Mutating a minibinder against a Thermococcus Cgi121-like subunit

The target was the Cgi121-like subunit of the KEOPS complex from Thermococcus.

Target sequence: MRGITDNLHIARVLVKNVEKLIPKIGGDFQVVKADCWEQVAFAALLAMRSFERGTNHAKTLGGEMLLRLAGTLQIKDAIKNHGAGEGENYLVVFGSGERAKEILAELGLEELPLIDCNKEKSKRFFEKAALVEVL

Starting binder: METFRDFIDDLFSDPSPSFDEFVKKLAKEILKKAFKVIPEKNDGDNPDDPDDTREEIDERFERAVERLAEDLKEFIKVLLE

Modelled complex:
Amino acid sequence: MRGITDNLHIARVLVKNVEKLIPKIGGDFQVVKADCWEQVAFAALLAMRSFERGTNHAKTLGGEMLLRLAGTLQIKDAIKNHGAGEGENYLVVFGSGERAKEILAELGLEELPLIDCNKEKSKRFFEKAALVEVL
Amino acid sequence: METFRDFIDDLFSDPSPSFDEFVKKLAKEILKKAFKVIPEKNDGDNPDDPDDTREEIDERFERAVERLAEDLKEFIKVLLE
């Protein structure tokens, strides 16, 4: 688990049954498919900043970060490309480290080591996440 | 192996006068590439969108640059801490 801010925590997790997971996804966390933790952290930070400004496109932080990850305003496309799936995912908690630990325990998810982005991936992820700012 | 930190370090090799000016320059570069991916609505030969003028499009771009620059500053602070 890594704290990005006091109100943003990220963990890489193994999801064995996505159908059991999806109904449990609450308003204060999201589960996403992504390549590396910096990709997730940047999209989540942009989502939080958009809510502070009132420039968000989605009704929830989890939905907004999905739009930023996918570089689209279409939530169905964002869910298709980056929504929770079986295998390796990122849990994103818009809350304290204690809240993040509670969510991990409640969901029964195995925590995995974070994966660092390489330089080329980082450039592409910044471009996709920034795309939503100009739509 | 190049990491995300190496990407940030390369960007900071530019001899910009200030961190704010450097981050604004970076935000512009990112957004220019993003615009190239989206077909322009009002720069074509027949783009008639009565909702937007050239001036309004330029203002949206500059506001997006300002927002992205603020967000990049926050993200870079997170990475350095």

The site was mostly helical, covering the target's Trp37 to Arg53 and Cys117 to Leu135 stretches, with a strand around Arg2 and Ile4. All structures and outcomes were computed, not measured by experiment. The 81-residue starting binder had no reliable docked position and served as the first running best.

Round 1. With F7W and V78A installed, the binder was predicted to be equivalent to the start. These changes in its first and third helices left it without a dependable pose, so no contacts could be compared. Neither was kept.

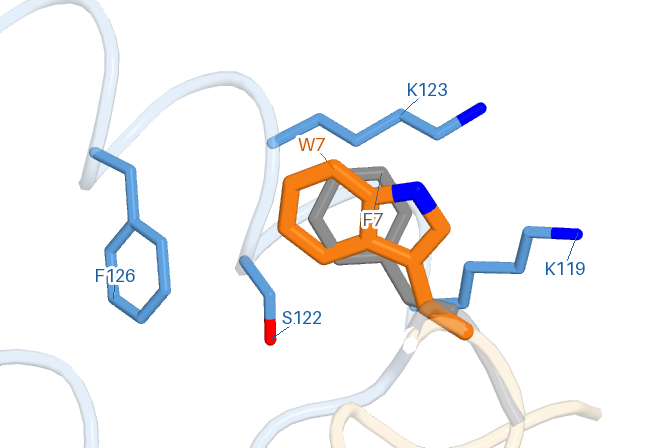
F7W near target Lys119, Ser122, Lys123 and Phe126, with the old side chain gray, the new one orange and target residues blue. Here and below, any dashes link polar atoms that lie close in one sampled model; only those that persist from model to model count as bonds in the text.

Round 2. The short version for I30L, V78A and E81N: likely better binding. A defined pose emerged, with Leu30 in the binder's second helix against target Phe126 and Glu127, and Ala78 against target Ile4. Binder Asn81 found no lasting partner. Since V78A had not helped alongside F7W, leucine's shape was a plausible contributor, though unproven. This became the running best.

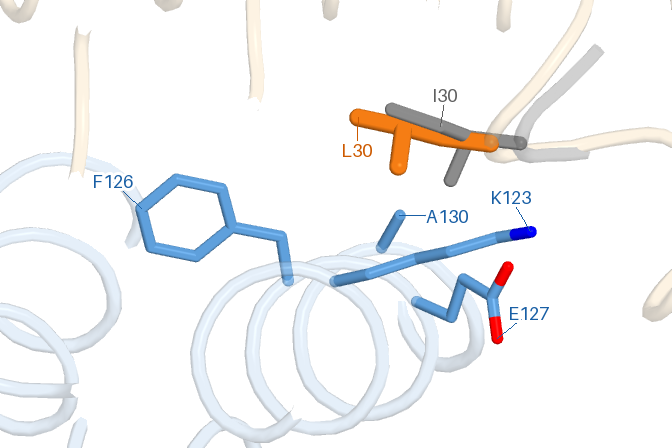
I30L with target Lys123, Phe126, Glu127 and Ala130.

Round 3. Modelling M1I, R67Y and L79F suggested poorer binding, and the pose became uncertain. In the binder's third helix, Arg67 had formed a salt bridge with target Glu133 and contacted target Arg53, while Leu79 had rested on target Trp37. Aromatic rings may have fitted one or both spots badly. All three mutations were dropped.

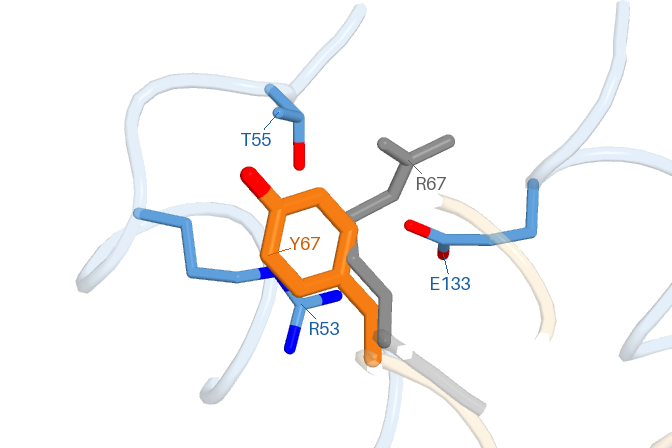
R67Y with target Arg53, Thr55 and Glu133.

Round 4. Relative to the running best, F7W and L79T made the predicted interaction stronger. Binder Trp7 retained phenylalanine's contacts with target Lys119, Lys123 and Phe126, and its larger ring also reached Ser122. Binder Thr79 stayed on target Trp37 and added a backbone hydrogen bond to target Arg2. Both were kept. Tryptophan may have needed an established pose to be useful, although its contribution was not isolated.

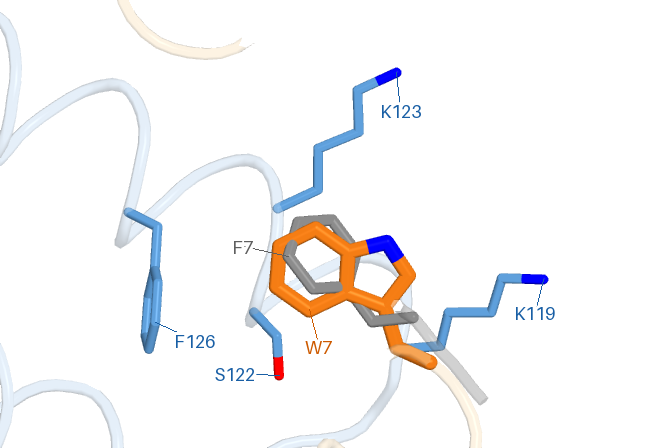
F7W with target Lys119, Ser122, Lys123 and Phe126.

Round 5. With L31F and L68E installed, the binder was predicted to be far inferior, with no trustworthy pose. Both leucines, in its second and third helices, had lain against target Ala130. A bulkier ring could have crowded that patch, and burying a glutamate there could have been costly. Both were discarded.

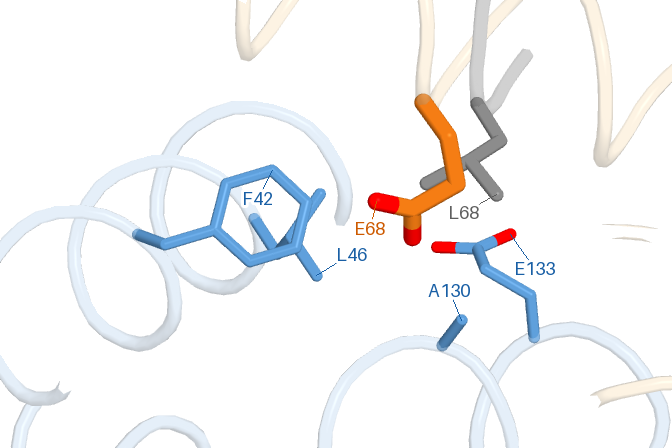
L68E, laid onto the earlier design's pose, with target Phe42, Leu46, Ala130 and Glu133.

Round 6. The short version for L30I, E70G and E74D: likely worse binding. Binder Ile30 touched target Phe126 but no longer Glu127. Binder Gly70 gave up glutamate's salt bridges to target Arg49 and Arg53, and glycine also tends to weaken helices. The shorter binder Asp74 still paired with target Arg49 but lost Leu45. Any of these losses could have mattered, and no mutation was kept.

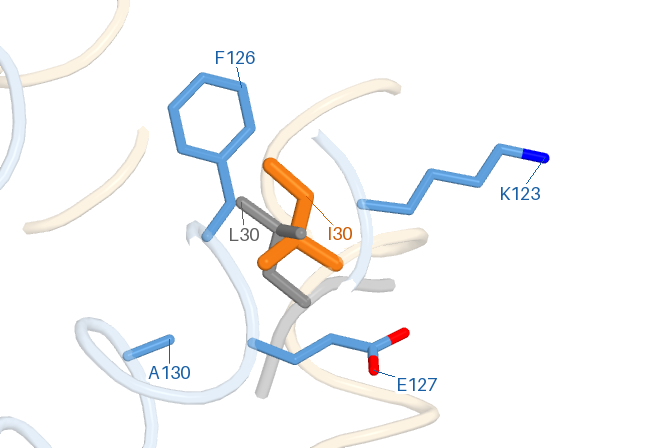
L30I with target Lys123, Phe126, Glu127 and Ala130.

Round 7. Modelling T3Q and N42F suggested poorer binding. Near the binder's N-terminus, Gln3 packed against target Cys117 and Asn118, which threonine had only grazed, and hydrogen-bonded to the latter's backbone. However, binder Glu2 lost its backbone hydrogen bond, packing and salt bridge with target Lys119, perhaps the greater cost. Binder loop position 42 stayed clear of the target. The pair was dropped.

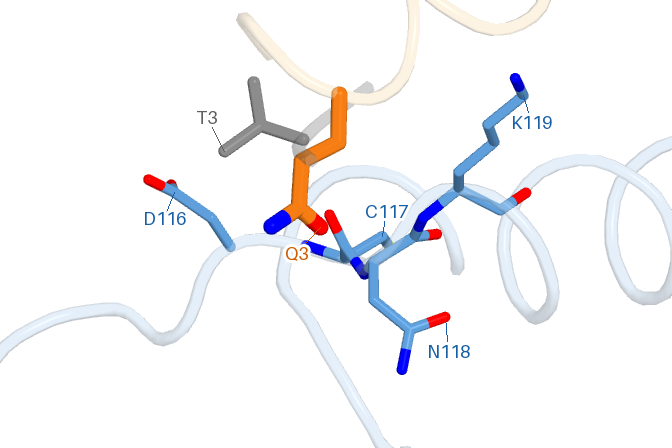
T3Q with target Asp116, Cys117, Asn118 and Lys119.

Round 8. Relative to the running best, D43P and E74Q made the predicted interaction neither stronger nor weaker. Binder Gln74 stayed on target Leu45 but lost the salt bridge to Arg49, while binder Glu29 gained one with target Lys123. The charge at position 74 therefore seemed dispensable here. Binder loop position 43 had no regular partner before or after. Neither mutation was adopted.

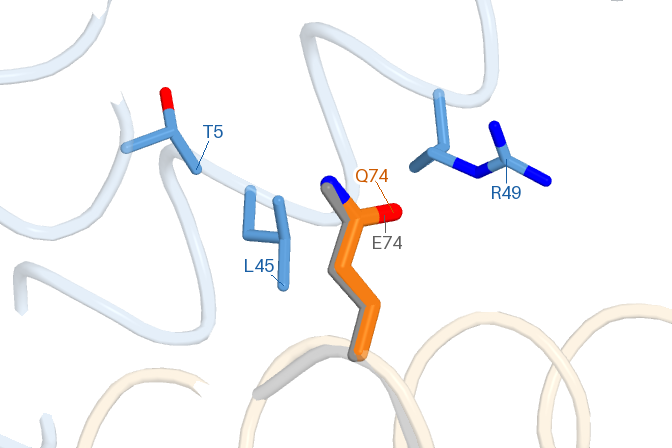
E74Q with target Thr5, Leu45 and Arg49.

Round 9. With F4Y alone installed, the binder was predicted to be superior. Tyr4, in its first helix, preserved the ring's contacts with target Glu38, Ser122 and Phe126, adding packing and a backbone-to-backbone hydrogen bond with Cys117. That bond did not involve the new hydroxyl, so tyrosine probably helped by adjusting how the binder sat. Binder Phe35 and Phe75 also reached target Val134 and Phe125, respectively. F4Y was carried forward.

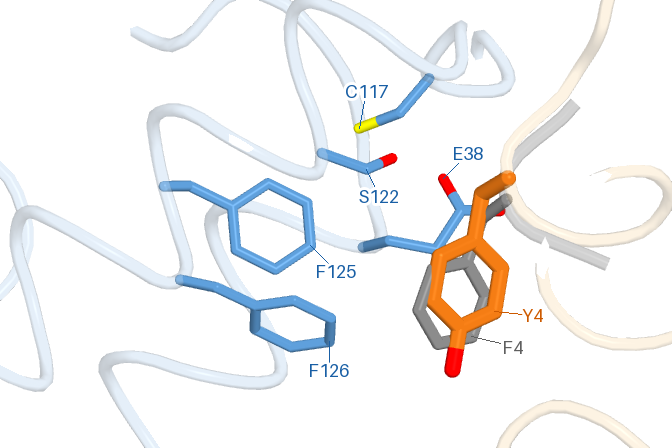
F4Y with target Glu38, Cys117, Ser122, Phe125 and Phe126.

Round 10. The short version for M1S, P15S and R67N: likely better binding. Binder Asn67 gave up arginine's salt bridge with target Glu133 but made hydrogen bonds to target Arg53. A small, neutral, polar side chain may have suited that positive neighbor better than arginine or tyrosine. Binder Ser1 only brushed target Asn118, where methionine had packed, and position 15 remained outside the interface. All three were kept, with the credit unresolved.

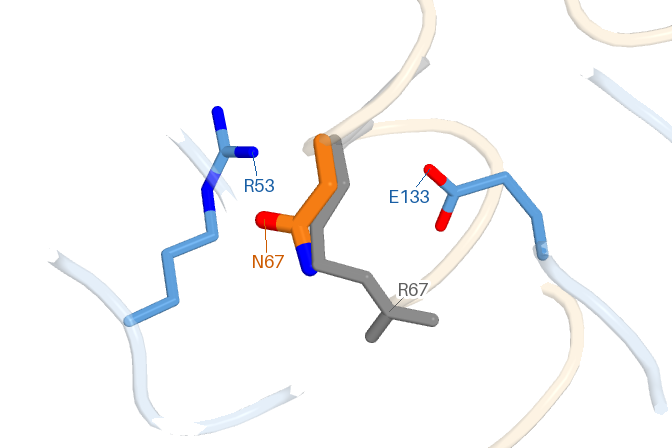
R67N with target Arg53 and Glu133.

Round 11. Modelling K41Q suggested unchanged binding. Neither side chain at this binder loop position engaged the target consistently. A hydrogen bond from binder Arg60 to the backbone of target Val134 disappeared without evident cost. The running best stood.

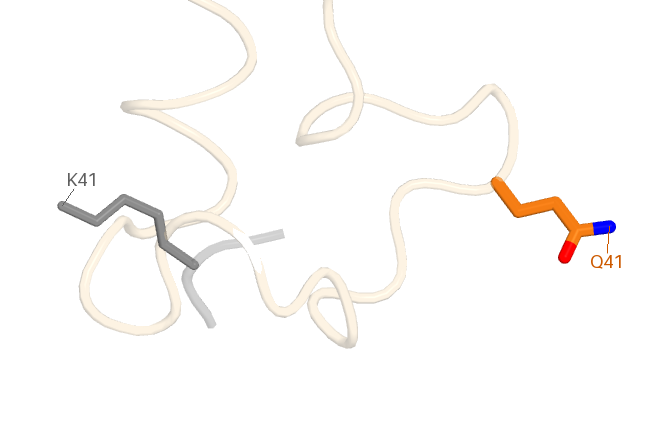
K41Q, with the old binder laid onto the new pose and no target residue close enough to draw.

Round 12. Relative to the running best, E2L, W7Y and I38A left the predicted interaction about as strong. Binder Leu2 retained packing and the backbone hydrogen bond with target Lys119, whose salt bridge passed to binder Asp10. Binder Tyr7 covered the same residues as tryptophan, suggesting that either ring could serve. In the binder's loop, Ala38 largely withdrew from target Val134 and Leu135. None was adopted.

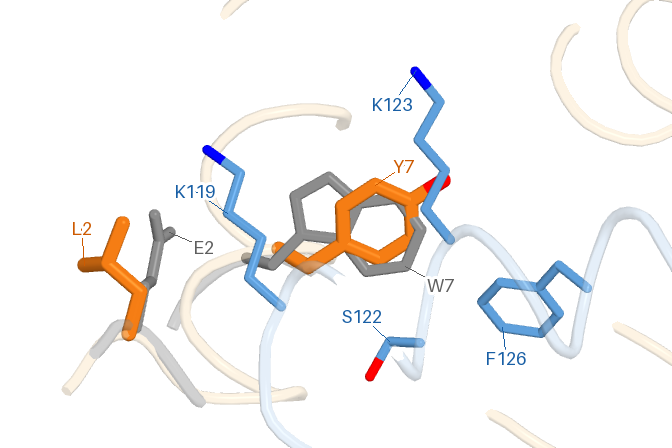
W7Y and E2L with target Lys119, Ser122, Lys123 and Phe126.

Round 13. With L26F and A64L installed, the binder was predicted to be superior. Neither position had previously held a stable target contact. Phe26, in the binder's second helix, now reached target Phe126, and Leu64, in the third, lay against target Glu133. The larger side chains presumably filled unused space at the interface. Both were carried forward.

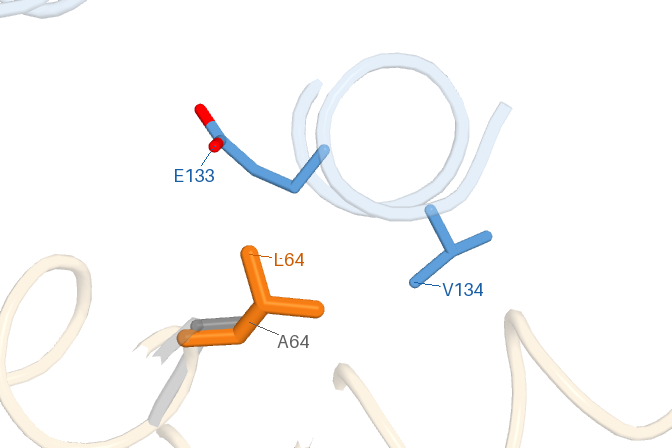
A64L with target Glu133 and Val134.

Round 14. The short version for L64E, D71N and T79M: likely far worse binding, with no reliable pose. Binder Glu64 would have put a negative charge beside target Glu133. Binder Asn71 removed the charge of an aspartate that had paired with target Arg53 and packed against Leu46 and Arg49. Binder Met79 added length where threonine had met target Trp37 and Arg2. Each was a possible cause, and all were discarded.

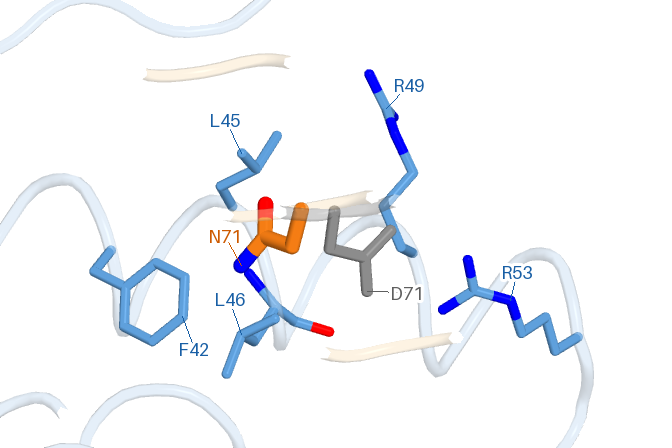
D71N, laid onto the earlier design's pose, with target Phe42, Leu45, Leu46, Arg49 and Arg53.

Round 15. Modelling V37T suggested unchanged binding. Threonine, similar in shape to valine, maintained the contact from the binder's second helix to target Leu131, apparently at no cost from its hydroxyl. The running best retained valine.

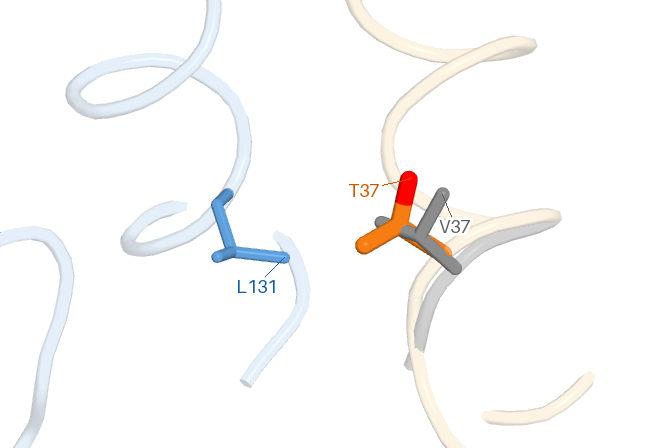
V37T with target Leu131.

Round 16. Relative to the running best, K24V, K36A and I38A made the predicted interaction neither stronger nor weaker. Neither binder lysine, nor its replacement, engaged the target steadily. Binder Ala38 again only skimmed target Val134 and Leu135, and binder Val37 lost target Leu131, suggesting that this edge contributed little. None was kept.

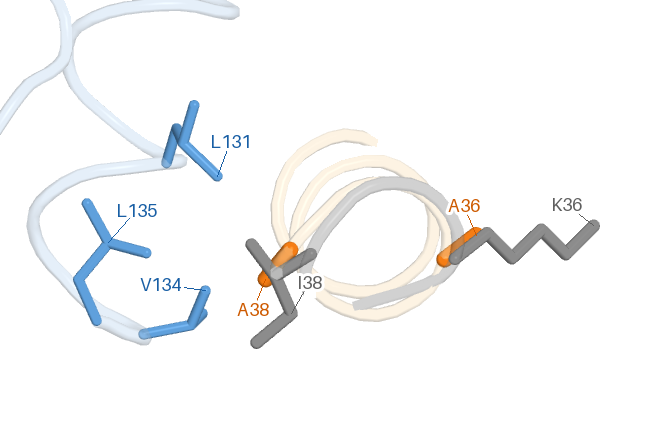
I38A and K36A with target Leu131, Val134 and Leu135.

Round 17. With L31I, V37T and I38A installed, the binder was predicted to be equivalent. Binder Ile31 settled against target Val134, which leucine had only grazed, Thr37 held target Leu131, and Ala38 again made little contact. Small gains and losses may have cancelled. The running best stood.

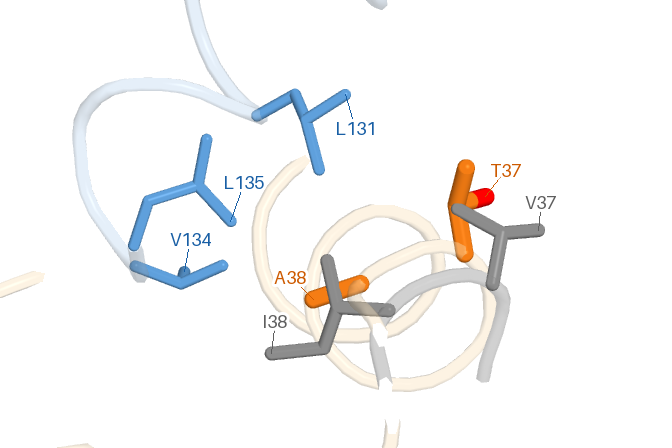
I38A and V37T with target Leu131, Val134 and Leu135.

The best design overall came from round 13 and carried M1S, F4Y, F7W, P15S, L26F, I30L, A64L, R67N, V78A, L79T and E81N. It had a confidently modelled interface and was predicted to bind far better than the start.

Final binder: SETYRDWIDDLFSDSSPSFDEFVKKFAKELLKKAFKVIPEKNDGDNPDDPDDTREEIDERFERLVENLAEDLKEFIKATLN

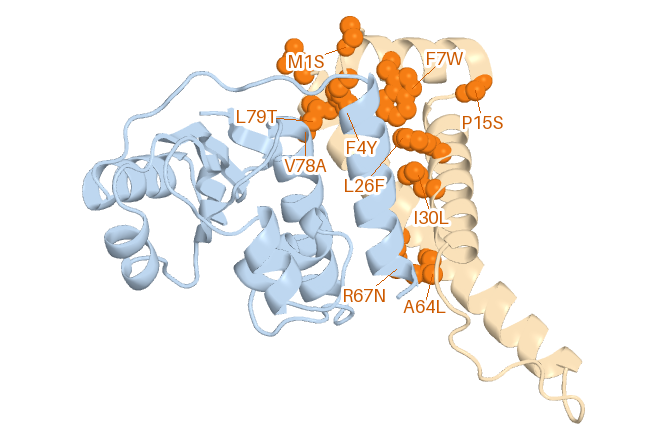
The whole final complex, with the target pale blue, the binder pale orange and side chains that differ from the start as orange spheres.

The predictions favored a hydrophobic, largely aromatic cluster around target Phe126, built from binder Tyr4, tryptophan or tyrosine at 7, Phe26, Leu30, Leu72 and Phe75, the last also covering target Phe42 and Leu45. Facing target Arg53, they favored acidic residues at binder positions 70 and 71 and asparagine at 67. They also favored leucine at binder position 64, compact residues at 78 and 79 beside target Ile4 and Trp37, and a backbone hydrogen bond from position 2 to target Lys119. Binder positions 37 and 38 and the charges at 2 and 74 were negotiable.

Changes to avoid, each seen only in combination, included glutamate at binder positions 64 or 68, aromatic rings at 31, 67 or 79, methionine at 79, and loss of charge at 70 or 71.